The target was the bacterial addiction module toxin RelE.

Target sequence: MNLKIVVRKQAEADIAAAAIWYDQQNPGLGTEYLRAVDVCIASIARNPAMYATVYRTVKRALLRRFPYGIFYIITNENIVIIACLHGKQNPNRIKSRS

Starting antibody Fv, numbered sequentially along each chain: VH: QVQLQQSGAELVKPGASVKLSCTPSGFSIIALYMQWVKQRPEQGLEWIGRIEADEGETKYDPKFQGKATITADTSSNTAYLQLSSLTSEDTAVYYCASLFLNPFGASGPFYWGQGTTVTVSS VL: DIEMTQSPSSLGVSVGEKVTMSCKSSQNLFSSDIKKNLLAWYQQKPGQSPKLLIYWASNRQSGVPDRFTGTGSGTDFTLTISSVKAEDLAVYYCQQGYSDIVTFGAGTKLELK

The predicted pose of the binder on its target:
């Protein structure tokens, strides 16, 4: 079974904002964050059912080394990445995006 | 960095309302806090407020409550500042300024638009 | 509200001089969450929008010449221009980002003698 990864516009914005913020902390840290995102998405793609459900059908996979979670849903055809949020960010974003 | 394009100058009468716009390029507005700053002629900078466009959450300096309304339209990638019941005190340059979203709110550097001059003539 | 006090209000200088200007806040601007002082410096030339120079008290924005240095912590902050150029004539504003309500200092105007 070979579901396609689809990254929603809001999740792309989440990822971009965090990468910029990490580069402001320390040049190059944004690149390391983006690599952690890529590794996490690849892990989701290999085993989409593996991670815990956190709200309705939304699942969360945690990044290594960074306090962020990738939030996604599984459809018949796709794995849809709906958010990438810091643990301190408002959880209502998940509800509004699901 | 973020580039912000603001709408053109406005010449308006007292008592009217005006709506200014600000469009970032290179980034979706939902990655940003979109903020507004007032500068009267030969005066300093006054922060008006901000919006987080994805959730629609706003924050205002209390002195602008009732005067200013900040909105955003994610489909047009544009933030707006509406000023109501205009008086000569509202004659100023209005800047939009952006800040990348981060877990700690409005902390961090601002990137500025070119400014929009509003002139309220009596 | 966090009050930001800048001094002096204006400063006359010659090209090549070292310049310092002060910004003091009514509250400590250090964030334990990000381990930074939430203070920025902006330059505004006549007829232009403000331009970011320094963020988090000491981080120079990309493209800003190294003659601009931000120092300080807590409530006391300084902007230094090591050797003033004619193009540095502007008003300089400090800004706190610690509170949900952002405030600016009144500015320090840098002028040629």
């Amino acid at each position: 079974m070979n579901l396609k990864i689809v990254v929603r516009k809001q999740a792309e914005a989440d990822i971009a904002a965090a990468a910029i913020w990490y580069d402001q902390q320390n040049p190059g840290l944004g690149t390391e964050y983006l690599r952690a995102v890529d590794v996490c998405i690849a892990s989701i793609a290999r085993n989409p059912a593996m991670y815990a459900t956190v709200y309705r059908t939304v699942k969360r996979a945690l990044l290594r080394r960074f306090p962020y979670g990738i939030f996604y849903i599984i459809t018949n055809e796709n794995i849809v990445i709906i958010a990438c949020l810091h643990g301190k960010q408002n959880p209502n974003r998940i509800k509004s995006r699901s | 960095q973020v580039q912000l394009q603001q709408s053109g100058a406005e010449l308006v009468k007292p008592g009217a309302s005006v709506k200014l716009s600000c469009t970032p390029s290179g980034f979706s507005i939902i990655a940003l806090y979109m903020q507004w700053v007032k500068q009267r002629p030969e005066q300093g900078l006054e922060w008006i407020g901000r919006i987080e466009a994805d959730e629609g959450e706003t924050k205002y300096d209390p002195k602008f409550q009732g005067k200013a309304t900040i909105t955003a339209d994610t489909s047009s990638n544009t933030a707006y500042l509406q000023l109501s019941s205009l008086t000569s005190e509202d004659t100023a340059v209005y800047y939009c300024a952006s800040l990348f979203l981060n877990p700690f709110g409005a902390s961090g550097p601002f990137y500025w638009g070119q400014g929009t001059t509003v002139t309220v003539s009596s | 509200d966090i009050e930001m006090t800048q001094s002096p209000s204006s400063l006359g200088v010659s090209v090549g001089e070292k310049v310092t200007m002060s910004c003091k806040s009514s509250q400590n601007l250090f964030s334990s969450d990000i381990k930074k002082n939430l203070l920025a410096w902006y330059q505004q030339k006549p007829g232009q929008s403000p331009k970011l120079l320094i963020y988090w008290a000491s981080n120079r924005q990309s493209g800003v010449p190294d003659r601009f240095t931000g120092t300080g912590s807590g409530t006391d902050f300084t902007l230094t221009i090591s050797s003033v150029k004619a193009e540095d004539l502007a008003v300089y504003y400090c800004q706190q980002g610690y509170s949900d309500i952002v405030t600016f200092g009144a500015g320090t105007k840098l002028e040629l003698k």

All structures and binding effects described here were inferred by computation, and none was measured.

The first step, heavy F100I/P103L, brought a large loss in predicted binding. In the starting design, these CDR-H3 residues lay against the target, Phe100 on Ile20 and Pro103 on His86. The variant could not be placed reliably, and the effects of its two substitutions could not be separated. The starting design remained the template.

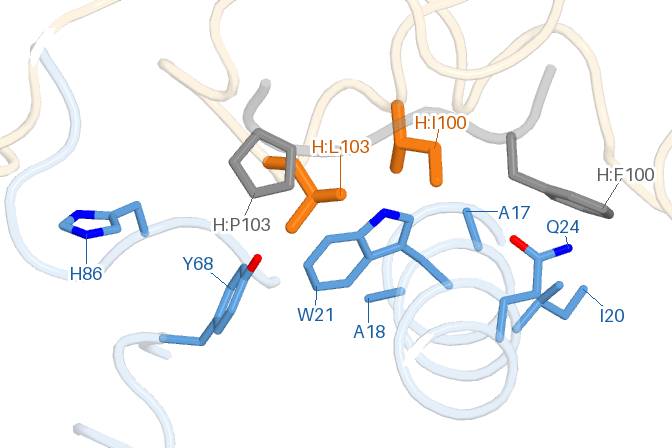
Heavy F100I/P103L near target Ile20, Trp21 and His86, with old side chains in gray, new ones in orange and target residues in blue. These views use one predicted model apiece and draw its polar contacts as dashes; the text counts only contacts that most of the models share.

Bearing the heavy L101R substitution, the binder was predicted to bind more strongly. The leucine in CDR-H3 had only grazed target Ala17 and Arg93, whereas arginine formed a salt bridge with target Asp14. Heavy Glu55 also gained a bridge to target Arg93. These pairings presumably outweighed the repulsion between the new positive charge and target Arg93 and Arg97. This variant became the template.

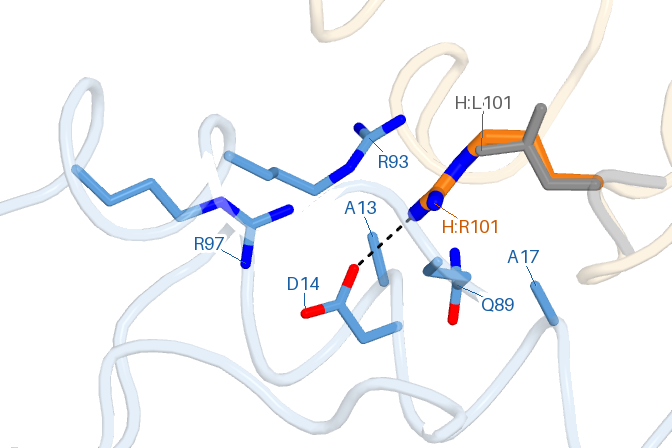
Heavy L101R among target Asp14, Ala17, Arg93 and Arg97.

For heavy E52Y, the model indicated severely impaired binding. The CDR-H2 glutamate had formed a salt bridge with target Arg93, but the neutral tyrosine merely brushed target Arg97. Heavy Asp54 also lost its bridge to Arg93, and heavy Glu55 its hydrogen bond to target Ser96, suggesting that the bulky ring disturbed a wider polar network. Glu52 was retained.

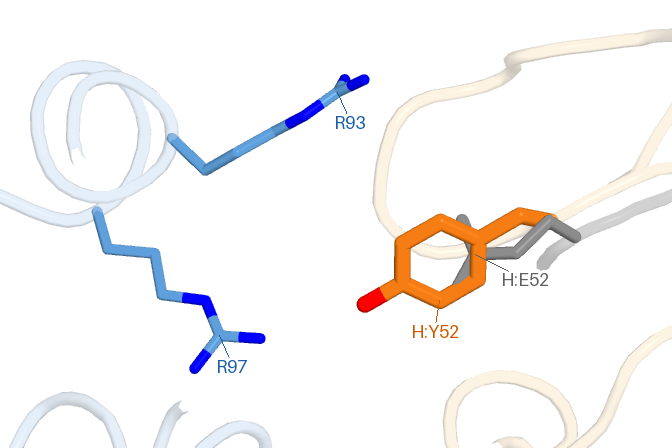
Heavy E52Y beside target Arg93 and Arg97.

The computed consequence of heavy R101V with light W56S was a large loss of binding. Valine gave up the salt bridge to target Asp14 and scarcely reached Ala17 and Arg93. In CDR-L2, serine kept none of the tryptophan's packing against target Trp21, Gln24 and Gln25. Either loss could have been responsible, and the template was unchanged.

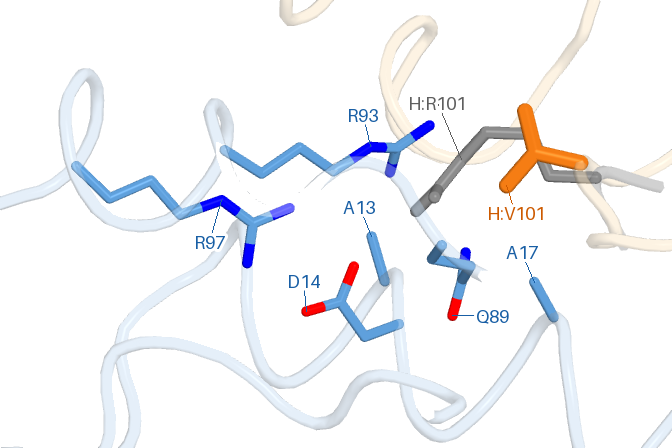
Heavy R101V with target Asp14, Ala17 and Arg93.

With heavy N102W, the binder was expected to bind far less strongly. Asn102 in CDR-H3 had rested against target Trp21, and its replacement left no dependable model of the complex. The site may have lacked room for an indole ring, although no contacts were available to confirm this. The asparagine was kept.

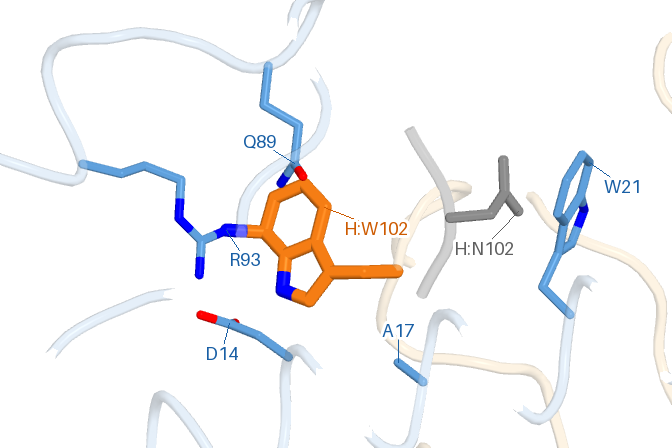
Heavy N102W near target Ala17, Trp21 and Gln89.

Modelling of heavy F27A/P103N gave greatly impaired binding. Phe27 in CDR-H1 had packed against target Ile20, and heavy Pro103 against target His86 and Gln89. The variant, whose position on the target was uncertain, was discarded. Removing an aromatic ring and freeing a proline-constrained backbone were both plausible causes.

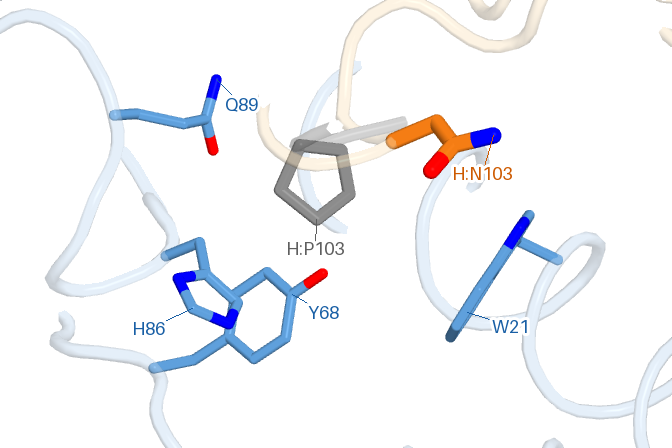
Heavy P103N near target Trp21, Tyr68, His86 and Gln89.

Heavy E55D/L99V produced a predicted gain in binding. Glu55 had packed against and formed a salt bridge with target Arg93 while hydrogen bonding to target Ser96, yet the shorter aspartate made no persistent contact. Neither leucine nor valine at heavy position 99 engaged the target steadily. Elsewhere, light Tyr55 gained packing against target Gln24 as heavy Pro109 lost it. The contacts did not explain the gain, and both substitutions entered the template together.

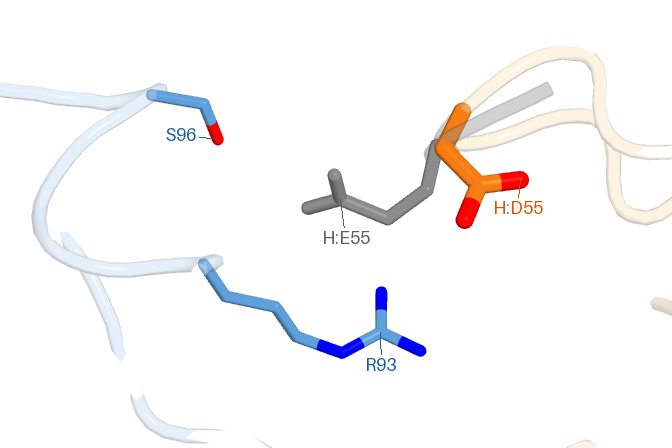
Heavy E55D beside target Arg93 and Ser96.

Carrying heavy F104Y and light W56S, the binder was predicted to bind much more weakly. Heavy Phe104 had touched target Trp21 and Lys88, of which tyrosine retained only Trp21. Light Ser56 offered a hydrogen bond to target Gln25 in place of the tryptophan's packing across Gln24 and Gln25. This second large loss involving W56S suggested that the broad ring mattered, though neither step isolated it. The pair was not adopted.

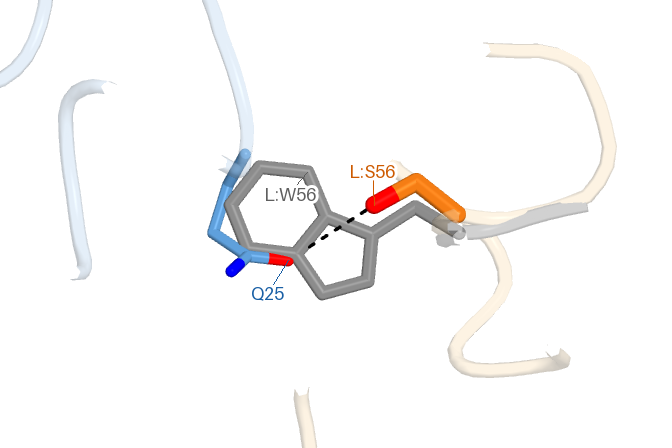
Light W56S beside target Gln25, with the old binder superimposed on the new pose.

For light F30Y, the model returned essentially unaltered binding. Neither ring at this CDR-L1 position was in sustained contact with the target, so the added hydroxyl probably had little to act on. The template kept phenylalanine.

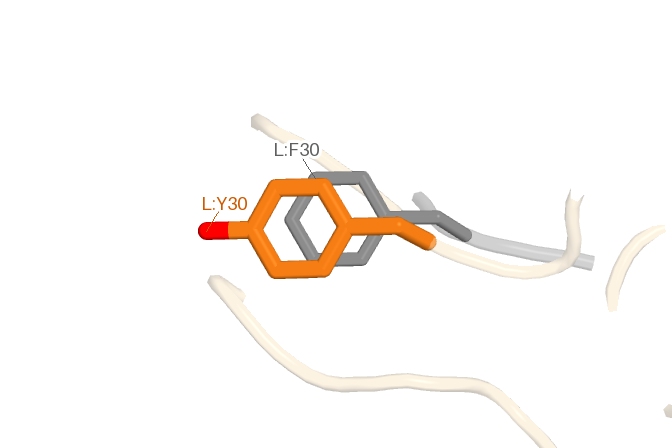
Light F30Y, with no target residue near enough to be drawn.

Combining heavy N102S with light Y55R led to a large predicted loss. Heavy Ser102 still lay against target Trp21, as the asparagine had. Light Tyr55, a framework residue, had packed against target Gln24 and hydrogen bonded to its backbone, and arginine likewise packed and hydrogen bonded with that residue. Such similar contacts left the loss unexplained, and neither substitution was kept.

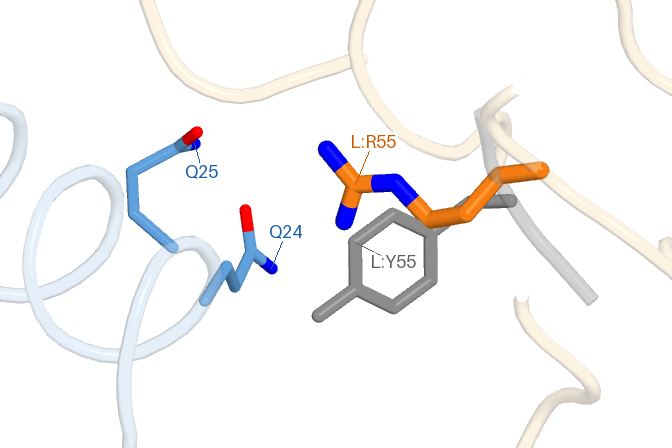
Light Y55R next to target Gln24 and Gln25.

Bearing heavy D55L, the binder was computed to bind more strongly. Where aspartate had found no lasting partner, leucine packed against target Asn90 and Arg93. Heavy Arg101 also settled against Arg93, although heavy Pro103 lost its contact with target Trp21. An arginine has a hydrocarbon stem as well as a charged tip, which may explain why a nonpolar residue suited this site. The variant became the template.

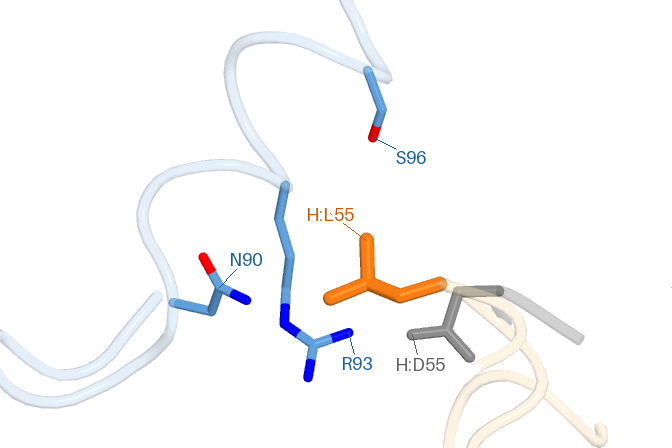
Heavy D55L with target Asn90, Arg93 and Ser96.

The model indicated impaired binding for heavy R101K. Lysine lost both the salt bridge to target Asp14 and the packing against target Arg93, while remaining close to the latter's like charge. Positive charge alone therefore seemed insufficient, and the longer reach and flat guanidinium group of arginine were probably what suited the site. Arg101 stayed.

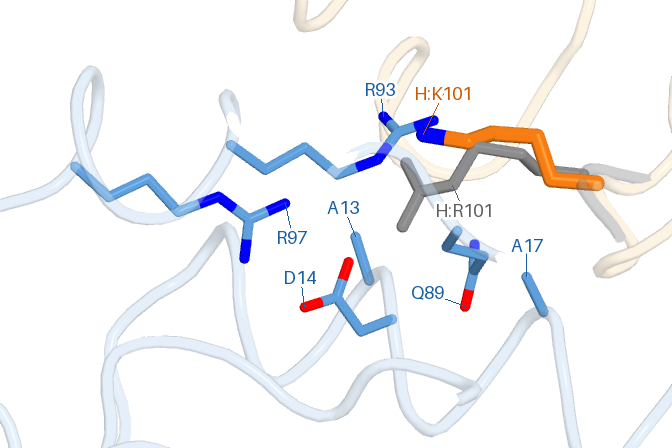
Heavy R101K among target Asp14, Arg93 and Arg97.

The predicted consequence of heavy S28D was a loss of binding. The CDR-H1 serine had made only glancing contact with target Ala13, whereas aspartate packed against target Lys9 and formed a salt bridge with it. Heavy Pro103 regained target Trp21, but heavy Tyr111 lost its hydrogen bond to target Gln24. The new ion pair may not have repaid that loss and the cost of desolvating a carboxylate. Serine was retained.

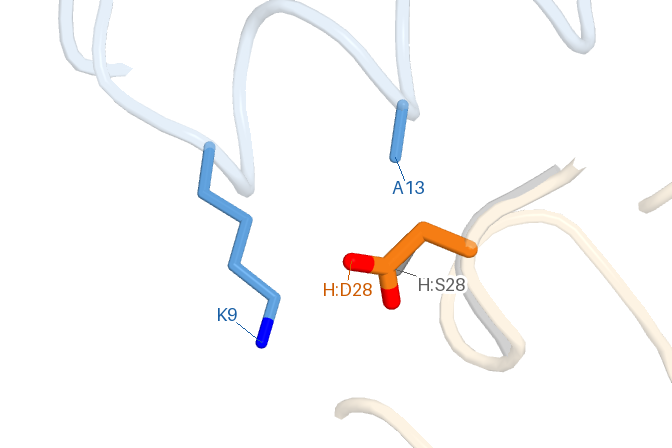
Heavy S28D beside target Lys9 and Ala13.

With heavy L55E/R101P, the binder was expected to bind far more weakly, and no reliable complex emerged. The step removed both the leucine that lay against target Asn90 and Arg93 and the arginine that paired with target Asp14. Proline may also have distorted CDR-H3, but its share could not be determined. The template stood.

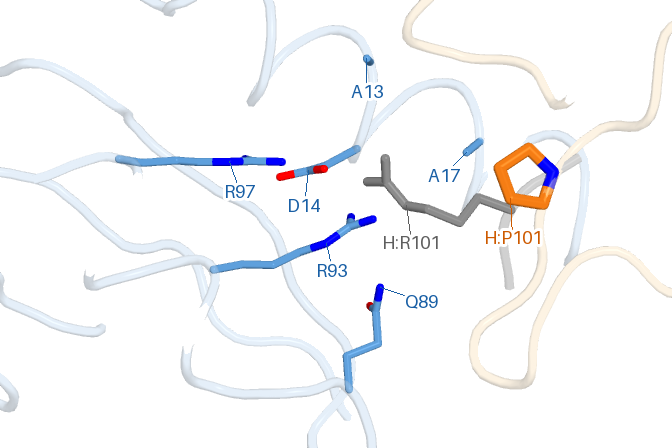
Heavy R101P near target Asp14, Ala17 and Arg93.

Modelling of heavy I30A/L55Y gave impaired binding. Ile30 had packed against target Ala13, which alanine hardly reached, and tyrosine exchanged the packing of Leu55 for marginal contact with target Asn92 and Arg93. Heavy Asp54 gained a hydrogen bond to target Gln10, but heavy Arg101 no longer packed against Arg93, and light Asp33 lost its salt bridge to target Lys88. A poorer fit at either substituted site could have contributed, and neither change was kept.

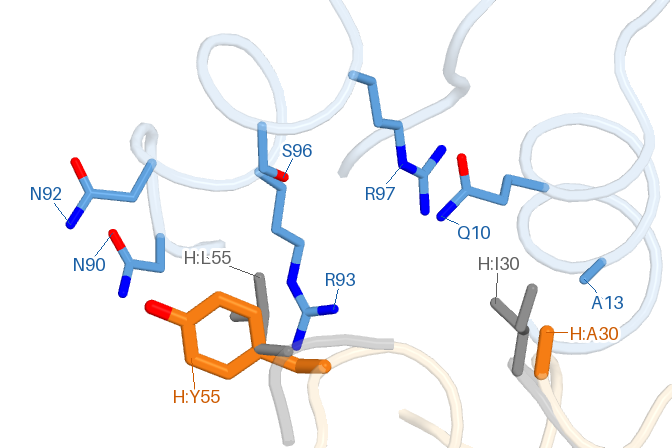
Heavy I30A/L55Y with target Ala13, Asn90, Asn92 and Arg93.

Light D33W caused a large loss in computed binding. The CDR-L1 aspartate had formed a salt bridge with target Lys88, whereas tryptophan only lay against it. Added packing between light Trp56 and target Trp21 did not compensate, implying that this lysine was better met by an opposite charge than by an aromatic surface. Asp33 was retained.

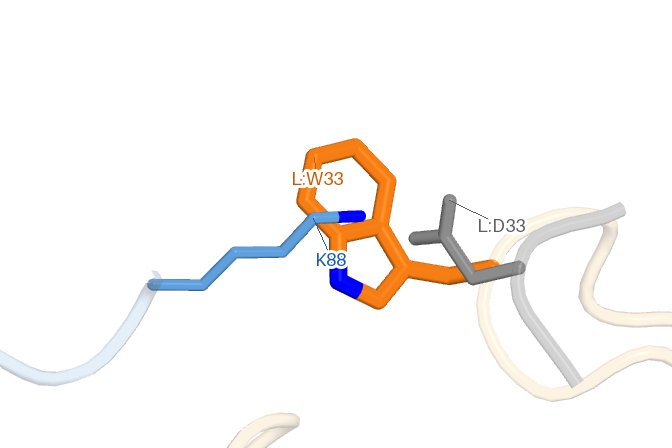
Light D33W beside target Lys88.

The best design overall was the template established by heavy D55L. It differed from the start by heavy E55L/L99V/L101R and was predicted to bind far better, with a confidently modelled interface.

Final design: VH: QVQLQQSGAELVKPGASVKLSCTPSGFSIIALYMQWVKQRPEQGLEWIGRIEADLGETKYDPKFQGKATITADTSSNTAYLQLSSLTSEDTAVYYCASVFRNPFGASGPFYWGQGTTVTVSS VL: DIEMTQSPSSLGVSVGEKVTMSCKSSQNLFSSDIKKNLLAWYQQKPGQSPKLLIYWASNRQSGVPDRFTGTGSGTDFTLTISSVKAEDLAVYYCQQGYSDIVTFGAGTKLELK

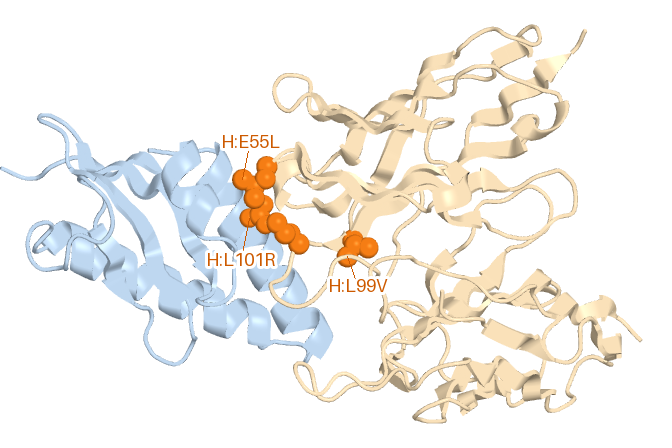
The whole final complex, with the target in pale blue, the binder in pale orange and the side chains of heavy E55L/L99V/L101R as orange spheres.

Taken together, the predictions favored a binder that paired specific charges on RelE: heavy Arg101 with target Asp14, heavy Glu52 with target Arg93, and light Asp33 with target Lys88. Single substitutions supported each of these, as well as leucine over aspartate at heavy position 55, against target Asn90 and Arg93. Heavy Asp54 bridged target Arg93 and Arg97 but was never varied, and the contribution of heavy Val99 was not isolated.

The predictions also favored preserving the packing along the target helix from Ala13 to Gln25 and at nearby His86. This came from aromatic rings at heavy Phe27, Phe100 and Phe104 and light Tyr55 and Trp56, together with aliphatic heavy Ile30 and compact heavy Asn102 and Pro103, although most of that evidence rested on paired substitutions. The changes to avoid were aromatic replacements for heavy Glu52 or light Asp33, lysine at heavy position 101, tryptophan at heavy position 102, and aspartate at heavy position 28, where a new salt bridge still left predicted binding weaker.